Antibody replacements against a Hyphomicrobiales nucleotidyltransferase

An isoleucine on a helix of the target, a nucleotidyltransferase from Hyphomicrobiales, sits where the heavy and light chains of an antibody Fv meet. All structures and outcomes here are computed predictions, not measurements, and real binding may differ.

Target sequence: MIDREEIILSLRRLQPRLRERGISRLAIFGSRARGNPRPDSDLDVLVDIKPETKFSLIDLVGISHIIGDELGLSANMFMRRSLEPGLANTIRPEIIEVFND

Starting Fv: VH: QVQLQQSGTELKKPGASVKISCKATGYTSSEQIMEWIKQRPGHGLEWIGEILLFNGMTNYNENFKGKATFTANTSSNTVYMQLSSLTSEDSAVYYCARIEVESLFFYWGQGTLVTVSA VL: DIVMTQSQKFMSTSVGDRVSVTCKASQNVNNYLAWYQEKPGQSPKTLIYSATKRASGVPDRFTGSASGTDFTLTITNVQSEDLAEYFCQQFLALPSTFGGGTKLEIK

Predicted complex (target, then binder):
Amino acid sequence: MIDREEIILSLRRLQPRLRERGISRLAIFGSRARGNPRPDSDLDVLVDIKPETKFSLIDLVGISHIIGDELGLSANMFMRRSLEPGLANTIRPEIIEVFND
Amino acid sequence: QVQLQQSGTELKKPGASVKISCKATGYTSSEQIMEWIKQRPGHGLEWIGEILLFNGMTNYNENFKGKATFTANTSSNTVYMQLSSLTSEDSAVYYCARIEVESLFFYWGQGTLVTVSA
Amino acid sequence: DIVMTQSQKFMSTSVGDRVSVTCKASQNVNNYLAWYQEKPGQSPKTLIYSATKRASGVPDRFTGSASGTDFTLTITNVQSEDLAEYFCQQFLALPSTFGGGTKLEIK
Repeated sequence: MIDREEIILSLRRLQPRLRERGISRLAIFGSRARGNPRPDSDLDVLVDIKPETKFSLIDLVGISHIIGDELGLSANMFMRRSLEPGLANTIRPEIIEVFND
Repeated sequence: QVQLQQSGTELKKPGASVKISCKATGYTSSEQIMEWIKQRPGHGLEWIGEILLFNGMTNYNENFKGKATFTANTSSNTVYMQLSSLTSEDSAVYYCARIEVESLFFYWGQGTLVTVSA
Repeated sequence: DIVMTQSQKFMSTSVGDRVSVTCKASQNVNNYLAWYQEKPGQSPKTLIYSATKRASGVPDRFTGSASGTDFTLTITNVQSEDLAEYFCQQFLALPSTFGGGTKLEIK
């Protein structure tokens, strides 16, 4: 099972491709960030988008495929600007920033 | 073949709420994006918003924030739109549509007529 | 918001004719554009997706083309069953927006 540190390293390697697609900031949360995943747990990924980039849920699914192919995990994608306030508060203590522009 | 089945015609009074369902059958991947569209005679088509089924992420047209709310039941492949505080301006046909993300192809539901009258 | 303009509200034609329905985007929408046909009493149906690709089952007399922000749905050899309203939609930028529609009448 891929561990948290390996996930972070792999996501950092994807940074050029993700930035090309309009991602300015990437973090992880959930069980894989906490270090207590099941083998079948999704990777919960939180992203920010460059202000000038046109970006829709269609594009977000495309990013999930890039991450999923690299890691062999299902990536569950969230945009930080669209996060429900309750969820934002719940995940704040466990967020691990991977890269930030 | 993807098929979208919407709930039936609704007759409502001003101030009420309505909840419209849209059930997808056929191919039901977790990567579905469901759109909602309003059609009034003489006003064309208006995009209400969208919901991404695997995480519940939504985008609303600013004109419909506070009016429309999307929810989903992923176990039944059904999404819902609730319209609150109905007025005569909400009388319309409402469509759900599913985007096939890889091809950018749209499948449309059959439409749900909502009529708001005193 | 990206404005999609279909400048012709009505078009009248005859069976066998060639017509072009136009749609202009106020900004670049790439290939995030679709054309829909709405026949009387029916829900919209996708004719063209990804700006230029014909949906399965759509006759090859329907063609989508693009030049910059100008999009065209061309119907050759118009048939009586082509009586419908035709809409374009962009879905690159939020909110997604539709053209005002073009009603095609067949004489």

Numbering is sequential along each chain, and binder residues are marked heavy or light. The isoleucine is target I58, initially surrounded by heavy I33, I99 and V101 and light F91. Each trial is compared with the parent, the best design so far.

Trial 1. True or false: heavy E50I with light Y32A and L92P makes a weaker binder. Prediction: True, much weaker. In the parent, heavy E50 rests against target L57, light Y32 hydrogen-bonds to target D59, and light L92 grazes target K54 and S56. The variant cannot be placed reliably on the target. Lost polar groups or a loop constrained by proline could be responsible, but their effects cannot be separated.

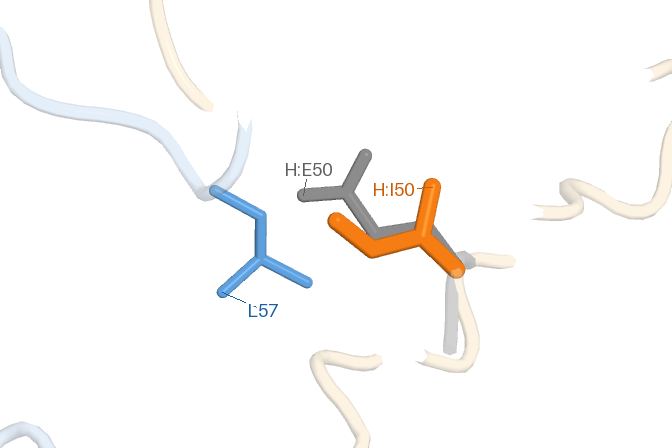
Heavy E50I is overlaid on the parent's pose by target L57, with the old side chain gray, the new one orange and the target blue. These views use one predicted model apiece and draw its polar contacts as dashes; the text follows the consensus of the predictions, so the two can differ.

Trial 2. Can you tell me how binding shifts, if at all, with heavy T58I? Prediction: It shifts downward. This CDR-H2 threonine has no lasting contact with the target in the parent, and the variant's pose is uncertain, so the contacts do not explain the decline.

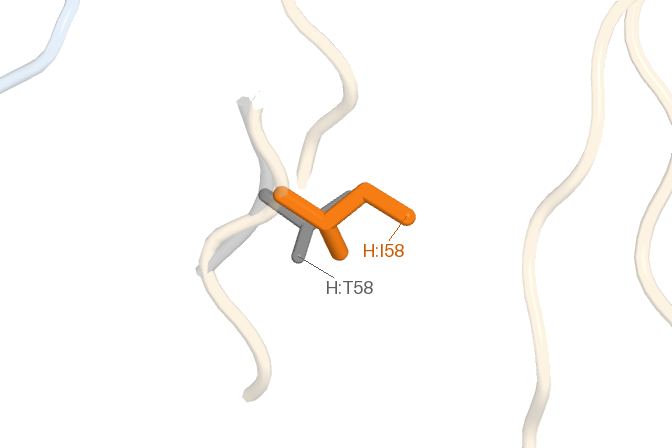
Heavy T58I is overlaid on the parent's pose, with no target residue near enough to draw.

Trial 3. I only have budget for variants that improve binding. Does heavy E31Q qualify? Prediction: It doesn't; expected binding goes down. Heavy E31, in CDR-H1, lies against target V61 and H65 and hydrogen-bonds to the histidine. Glutamine has similar reach but yields no dependable pose, which suggests that the negative charge matters here.

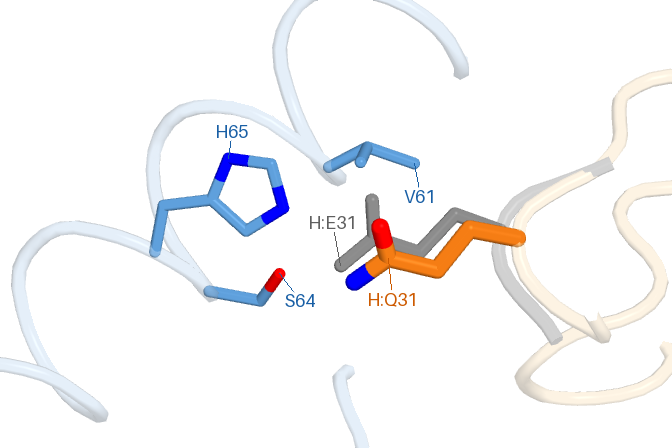
Heavy E31Q is overlaid on the parent's pose near target V61, S64 and H65.

Trial 4. How would you rate light S96F as a modification to binding? Prediction: Most likely beneficial, and greatly so. The CDR-L3 serine makes no consistent contact, whereas phenylalanine packs against target S56 and I58, plausibly filling a gap beside the hydrophobic isoleucine. Heavy E50 and N59 gain hydrogen bonds to the backbone of target L57 and F55, respectively, and heavy M57 trades target L57 for S82. Light Y32 loses its bond to target D59, and heavy L52 eases off target V61. This variant becomes the parent.

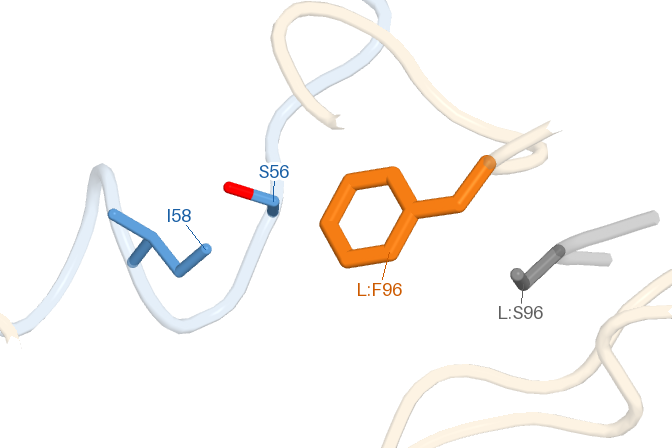
Light S96F is shown with target S56 and I58.

Trial 5. Is the variant with heavy E31D and light F91I and L94I a poorer binder than the parent? Prediction: No, it is modelled as a better one. Heavy E31 hydrogen-bonds to target S64 in this parent; the shorter aspartate keeps the charge, bonds to target H65 and touches V61. In CDR-L3, light I91 only brushes target I58, where phenylalanine packed, while heavy L104 gains contact there. Light I94, like leucine, lies along target K54, F55 and S56. This trial cannot divide the credit, and all three replacements carry forward.

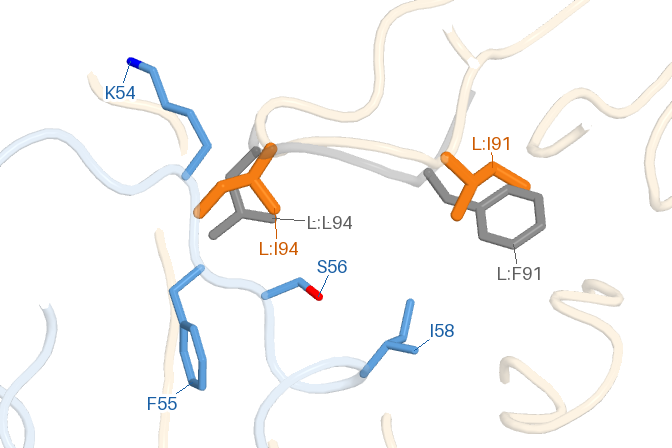
Light L94I and F91I are shown with target K54, F55, S56 and I58.

Trial 6. True or false: heavy E50K weakens binding. Prediction: True, by a wide margin. The CDR-H2 glutamate touches target L57 and hydrogen-bonds to its backbone. Lysine instead forms salt bridges with target D3, E5 and E6 in a different pose. Because lysine cannot accept a backbone hydrogen bond, the replacement probably removes an anchor while favoring an acidic patch elsewhere.

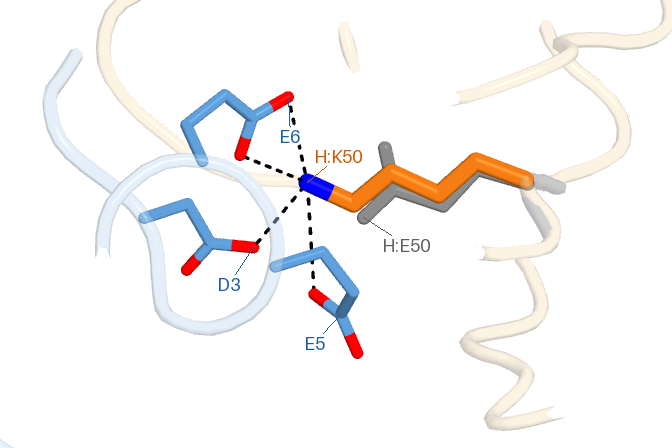
Heavy E50K is shown with target D3, E5 and E6, the parent overlaid on the variant's pose.

Trial 7. How does binding shift, if at all, with light I94L? Prediction: It shifts sharply downward. Isoleucine covers target K54, F55 and S56, but the restored leucine keeps only S56. The pose moves, taking heavy I33 and V101 off target V61 and light A93 off target K54. Isoleucine's branch near the backbone seems to fit this loop better, at least alongside the other replacements from trial 5.

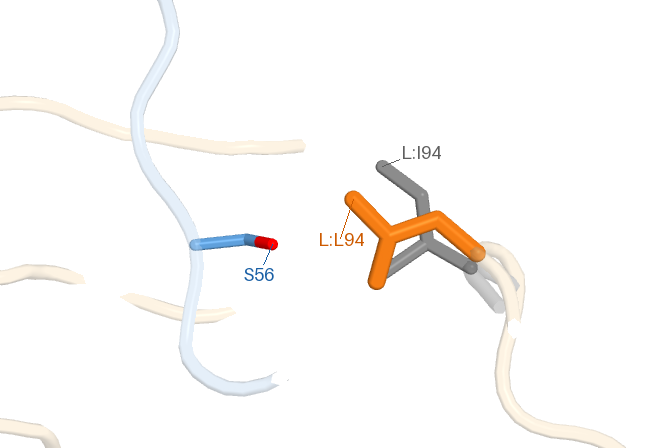
Light I94L is shown with target S56, the parent overlaid on the variant's pose.

Trial 8. With a budget for improvements only, does heavy M57Q qualify? Prediction: It doesn't; computed binding falls steeply. The CDR-H2 methionine nestles among target L60, F78, M79 and S82, and the glutamine variant finds no reliable pose. A polar amide may suit this largely hydrophobic patch less well in this parent, though an uncertain pose cannot show that it fails to fit.

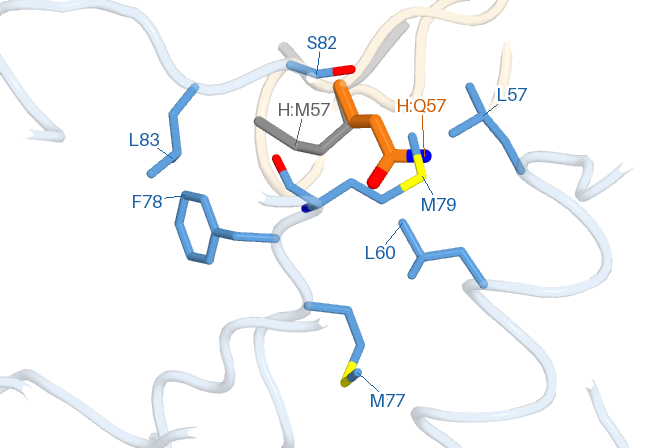
Heavy M57Q is overlaid on the parent's pose among target L57, L60, M77, F78, M79, S82 and L83.

Trial 9. How does heavy L52F rate as a change to binding? Prediction: Very harmful, most likely. The CDR-H2 leucine only skims target L57, L60 and V61, and with phenylalanine the complex is poorly defined. Light contact need not mean spare room, and the rigid ring may crowd the helix.

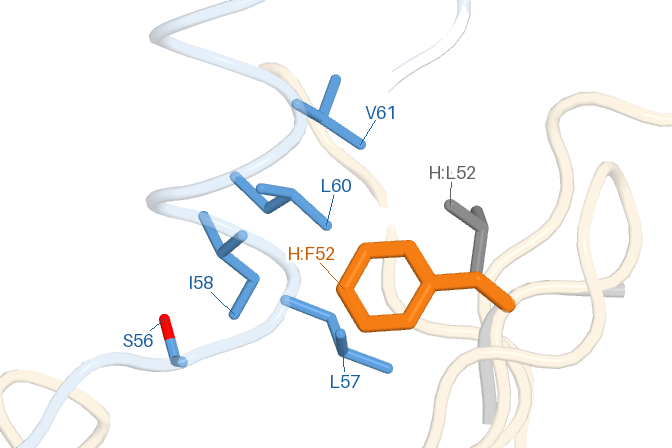
Heavy L52F is overlaid on the parent's pose near target S56, L57, I58, L60 and V61.

Trial 10. Is the heavy S30K variant a poorer binder than the parent? Prediction: No, it is expected to bind better. The CDR-H1 serine has no stable partner on the target. Lysine reaches out to form a salt bridge with target D42 and a hydrogen bond to S74, so its length and charge probably extend the interface. This variant becomes the parent.

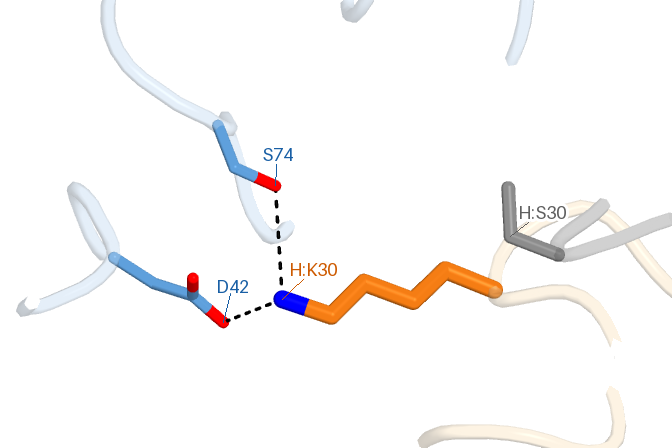
Heavy S30K is shown with target D42 and S74.

Trial 11. True or false: heavy L53P and I99L with light A93E make a weaker binder. Prediction: False; modelled binding barely shifts. Neither heavy L53 nor its proline replacement engages the target, and heavy L99 in CDR-H3 meets target I58 as isoleucine does. Light E93 leans more fully on target K54 than alanine, and heavy L52 gains contact with target V61. The main contacts appear preserved, and the parent stays.

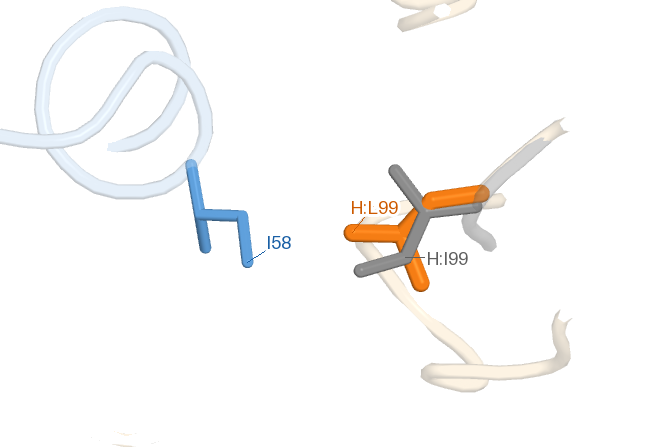
Heavy I99L is shown with target I58.

Trial 12. Could you tell me which way binding moves, if at all, with heavy N59W? Prediction: It moves far downward. The CDR-H2 asparagine hydrogen-bonds to target R81 and the backbone of F55, whereas tryptophan merely grazes these and L57. Heavy N55 and T58 lose bonds to target N76 and S82, respectively, and light I94 leaves target F55. New contacts from heavy K30 to target A75 and N76, and from heavy F54 to target F78, apparently cannot replace the network around the small amide.

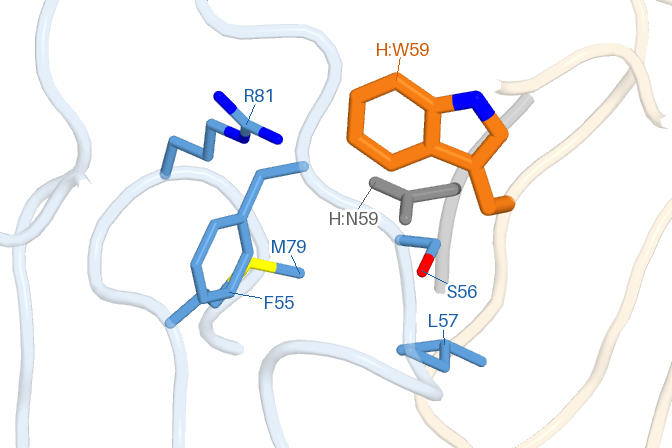
Heavy N59W is shown with target F55, S56, L57, M79 and R81.

Trial 13. I can only fund better binders. Does the combination of heavy M57Q, T58I and I99L qualify? Prediction: It doesn't; expected binding drops a long way. In the parent, heavy M57 occupies the patch around target F78, the heavy T58 backbone bonds to target S82, and heavy I99 touches target I58. The variant has no trustworthy pose. Heavy T58I and M57Q each hurt earlier parents, but neither is isolated here.

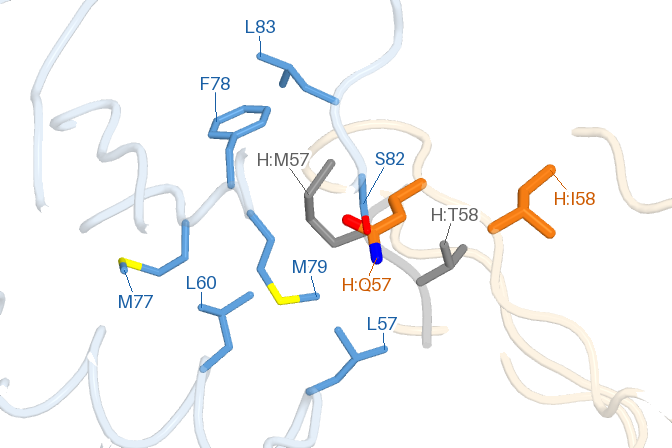
Heavy M57Q and T58I are shown with target L57, L60, M77, F78, M79, S82 and L83.

Trial 14. How would you rate heavy M57Q alone, now that the parent carries heavy K30? Prediction: Neutral, most likely. Glutamine keeps methionine's packing against target L60 and F78 and hydrogen-bonds to S82 and the M79 backbone, while heavy T58 loses its bond to target S82. Only heavy K30 distinguishes this variant from that of trial 8, so the lysine may steady the pose enough to accommodate glutamine. The parent keeps methionine.

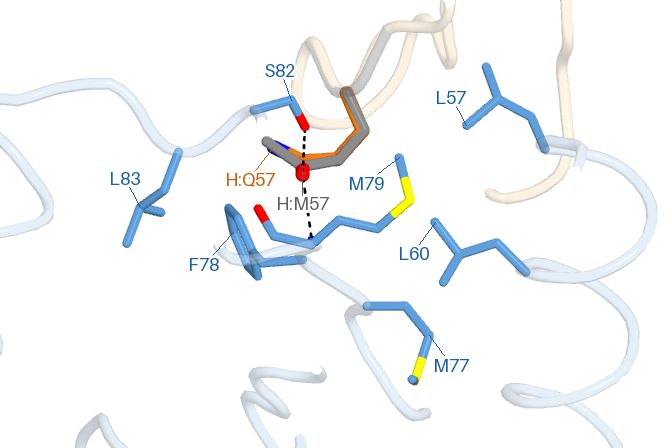
Heavy M57Q is shown with target L57, L60, M77, F78, M79, S82 and L83.

Trial 15. Is the light A93E variant a poorer binder than the parent? Prediction: No, an equivalent one. Alanine just reaches target K54, and glutamate lies more closely against it without forming a salt bridge. Extra contact with a flexible lysine may be worth little, and the replacement is not kept.

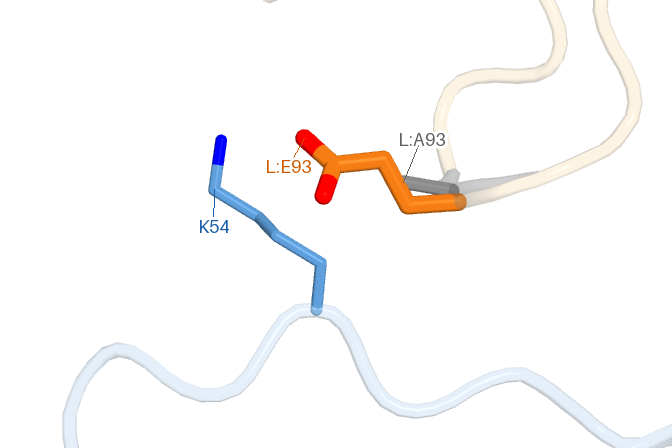
Light A93E is shown with target K54.

Trial 16. True or false: heavy F54I and I99L with light F96W weaken binding. Prediction: False; computed binding hardly changes. Light W96 retains the phenylalanine's contacts with target S56 and I58, and heavy L99 stays on target I58. Heavy I54 only brushes target N76, where the ring packed. The heavy K30 salt bridge to target D42 and the heavy V101 contact with target V61 disappear. Either aromatic seems workable at light 96, although gains and losses could cancel. The parent stays.

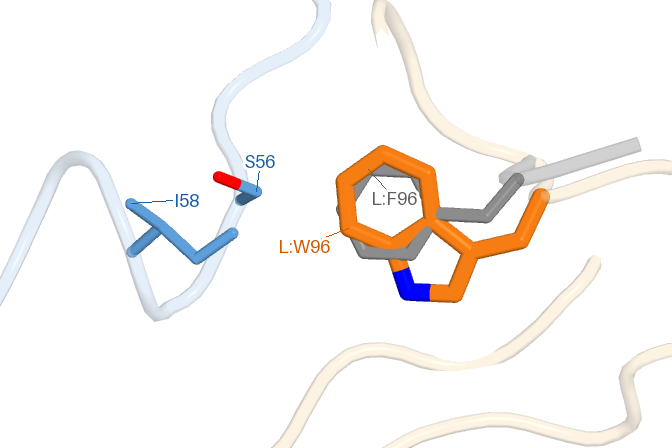
Light F96W is shown with target S56 and I58.

Trial 17. How does binding shift, if at all, with heavy E50L, L52P and M57E? Prediction: It shifts steeply downward. The Fv adopts another pose, in which heavy L50 lacks glutamate's backbone bond and scarcely reaches target L57. Heavy P52 packs against target V61, which leucine only skimmed, and heavy E57 leaves methionine's patch to graze target N76. A lost anchor and a charge unsuited to that patch are plausible causes, though neither is isolated.

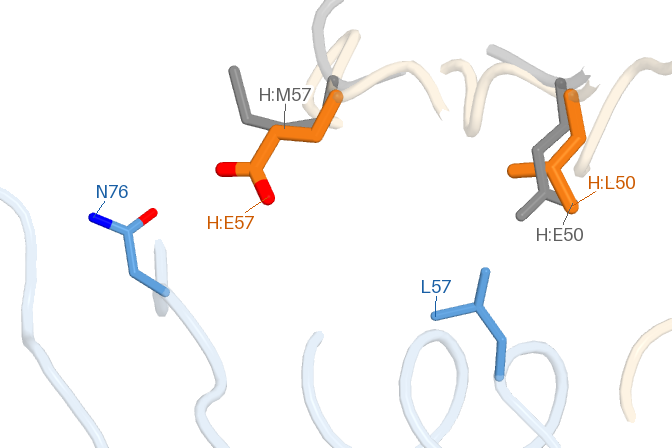
Heavy M57E and E50L are shown with target L57 and N76, the parent overlaid on the variant's pose.

Trial 18. If my budget covers only improvements, does heavy K30S and F54H with light A93E qualify? Prediction: It doesn't; modelled binding is flat. Heavy S30 gives up lysine's links to target D42 and S74. Heavy H54 hydrogen-bonds to target N76 in place of packing, and light E93 turns alanine's faint touch on target K54 into packing and a salt bridge. These gains may offset the lost lysine. The parent stays.

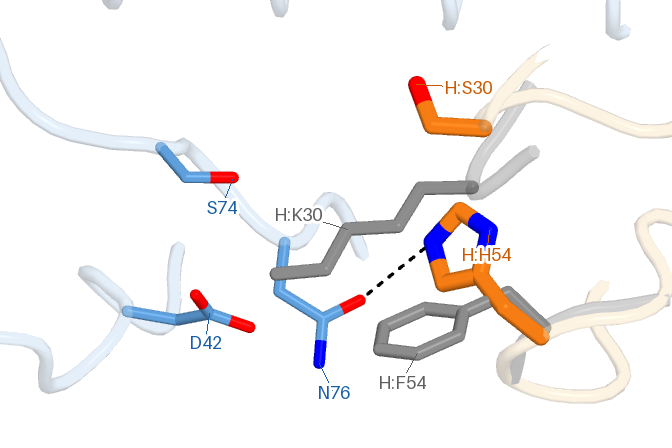
Heavy F54H and K30S are shown with target D42, S74 and N76.

The best design overall comes from trial 10. It carries heavy S30K and E31D with light F91I, L94I and S96F, has a confidently modelled interface, and is predicted to bind far better than the start.

Final Fv: VH: QVQLQQSGTELKKPGASVKISCKATGYTSKDQIMEWIKQRPGHGLEWIGEILLFNGMTNYNENFKGKATFTANTSSNTVYMQLSSLTSEDSAVYYCARIEVESLFFYWGQGTLVTVSA VL: DIVMTQSQKFMSTSVGDRVSVTCKASQNVNNYLAWYQEKPGQSPKTLIYSATKRASGVPDRFTGSASGTDFTLTITNVQSEDLAEYFCQQILAIPFTFGGGTKLEIK

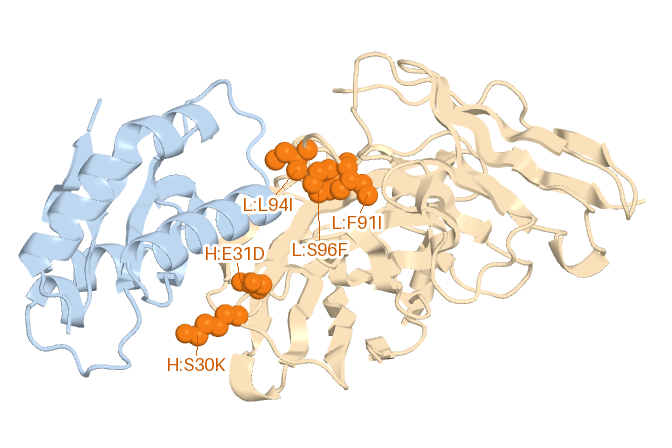
The final complex is shown with the target pale blue, the binder pale orange and side chains that differ from the start as orange spheres.

What does this target want from a binder? The predictions favor hydrophobic cover over target L57, I58 and V61, supplied by heavy I33, I99, V101 and L104 and an aromatic ring at light 96. They also favor isoleucine at light 94, along the target loop from K54 to S56. Methionine at heavy 57 is the dependable choice for the patch around target F78, with glutamine tolerated only in some settings.

Around that core, they favor well-placed polar groups: heavy E50, N55 and N59 bonding to the target backbone, an acid at heavy 31 near target H65, and lysine at heavy 30 reaching target D42. Heavy 54 and light 93 appear more forgiving. The predictions argue against replacing the glutamate at heavy 50, putting bulky rings at heavy 52 or 59, and using isoleucine at heavy 58.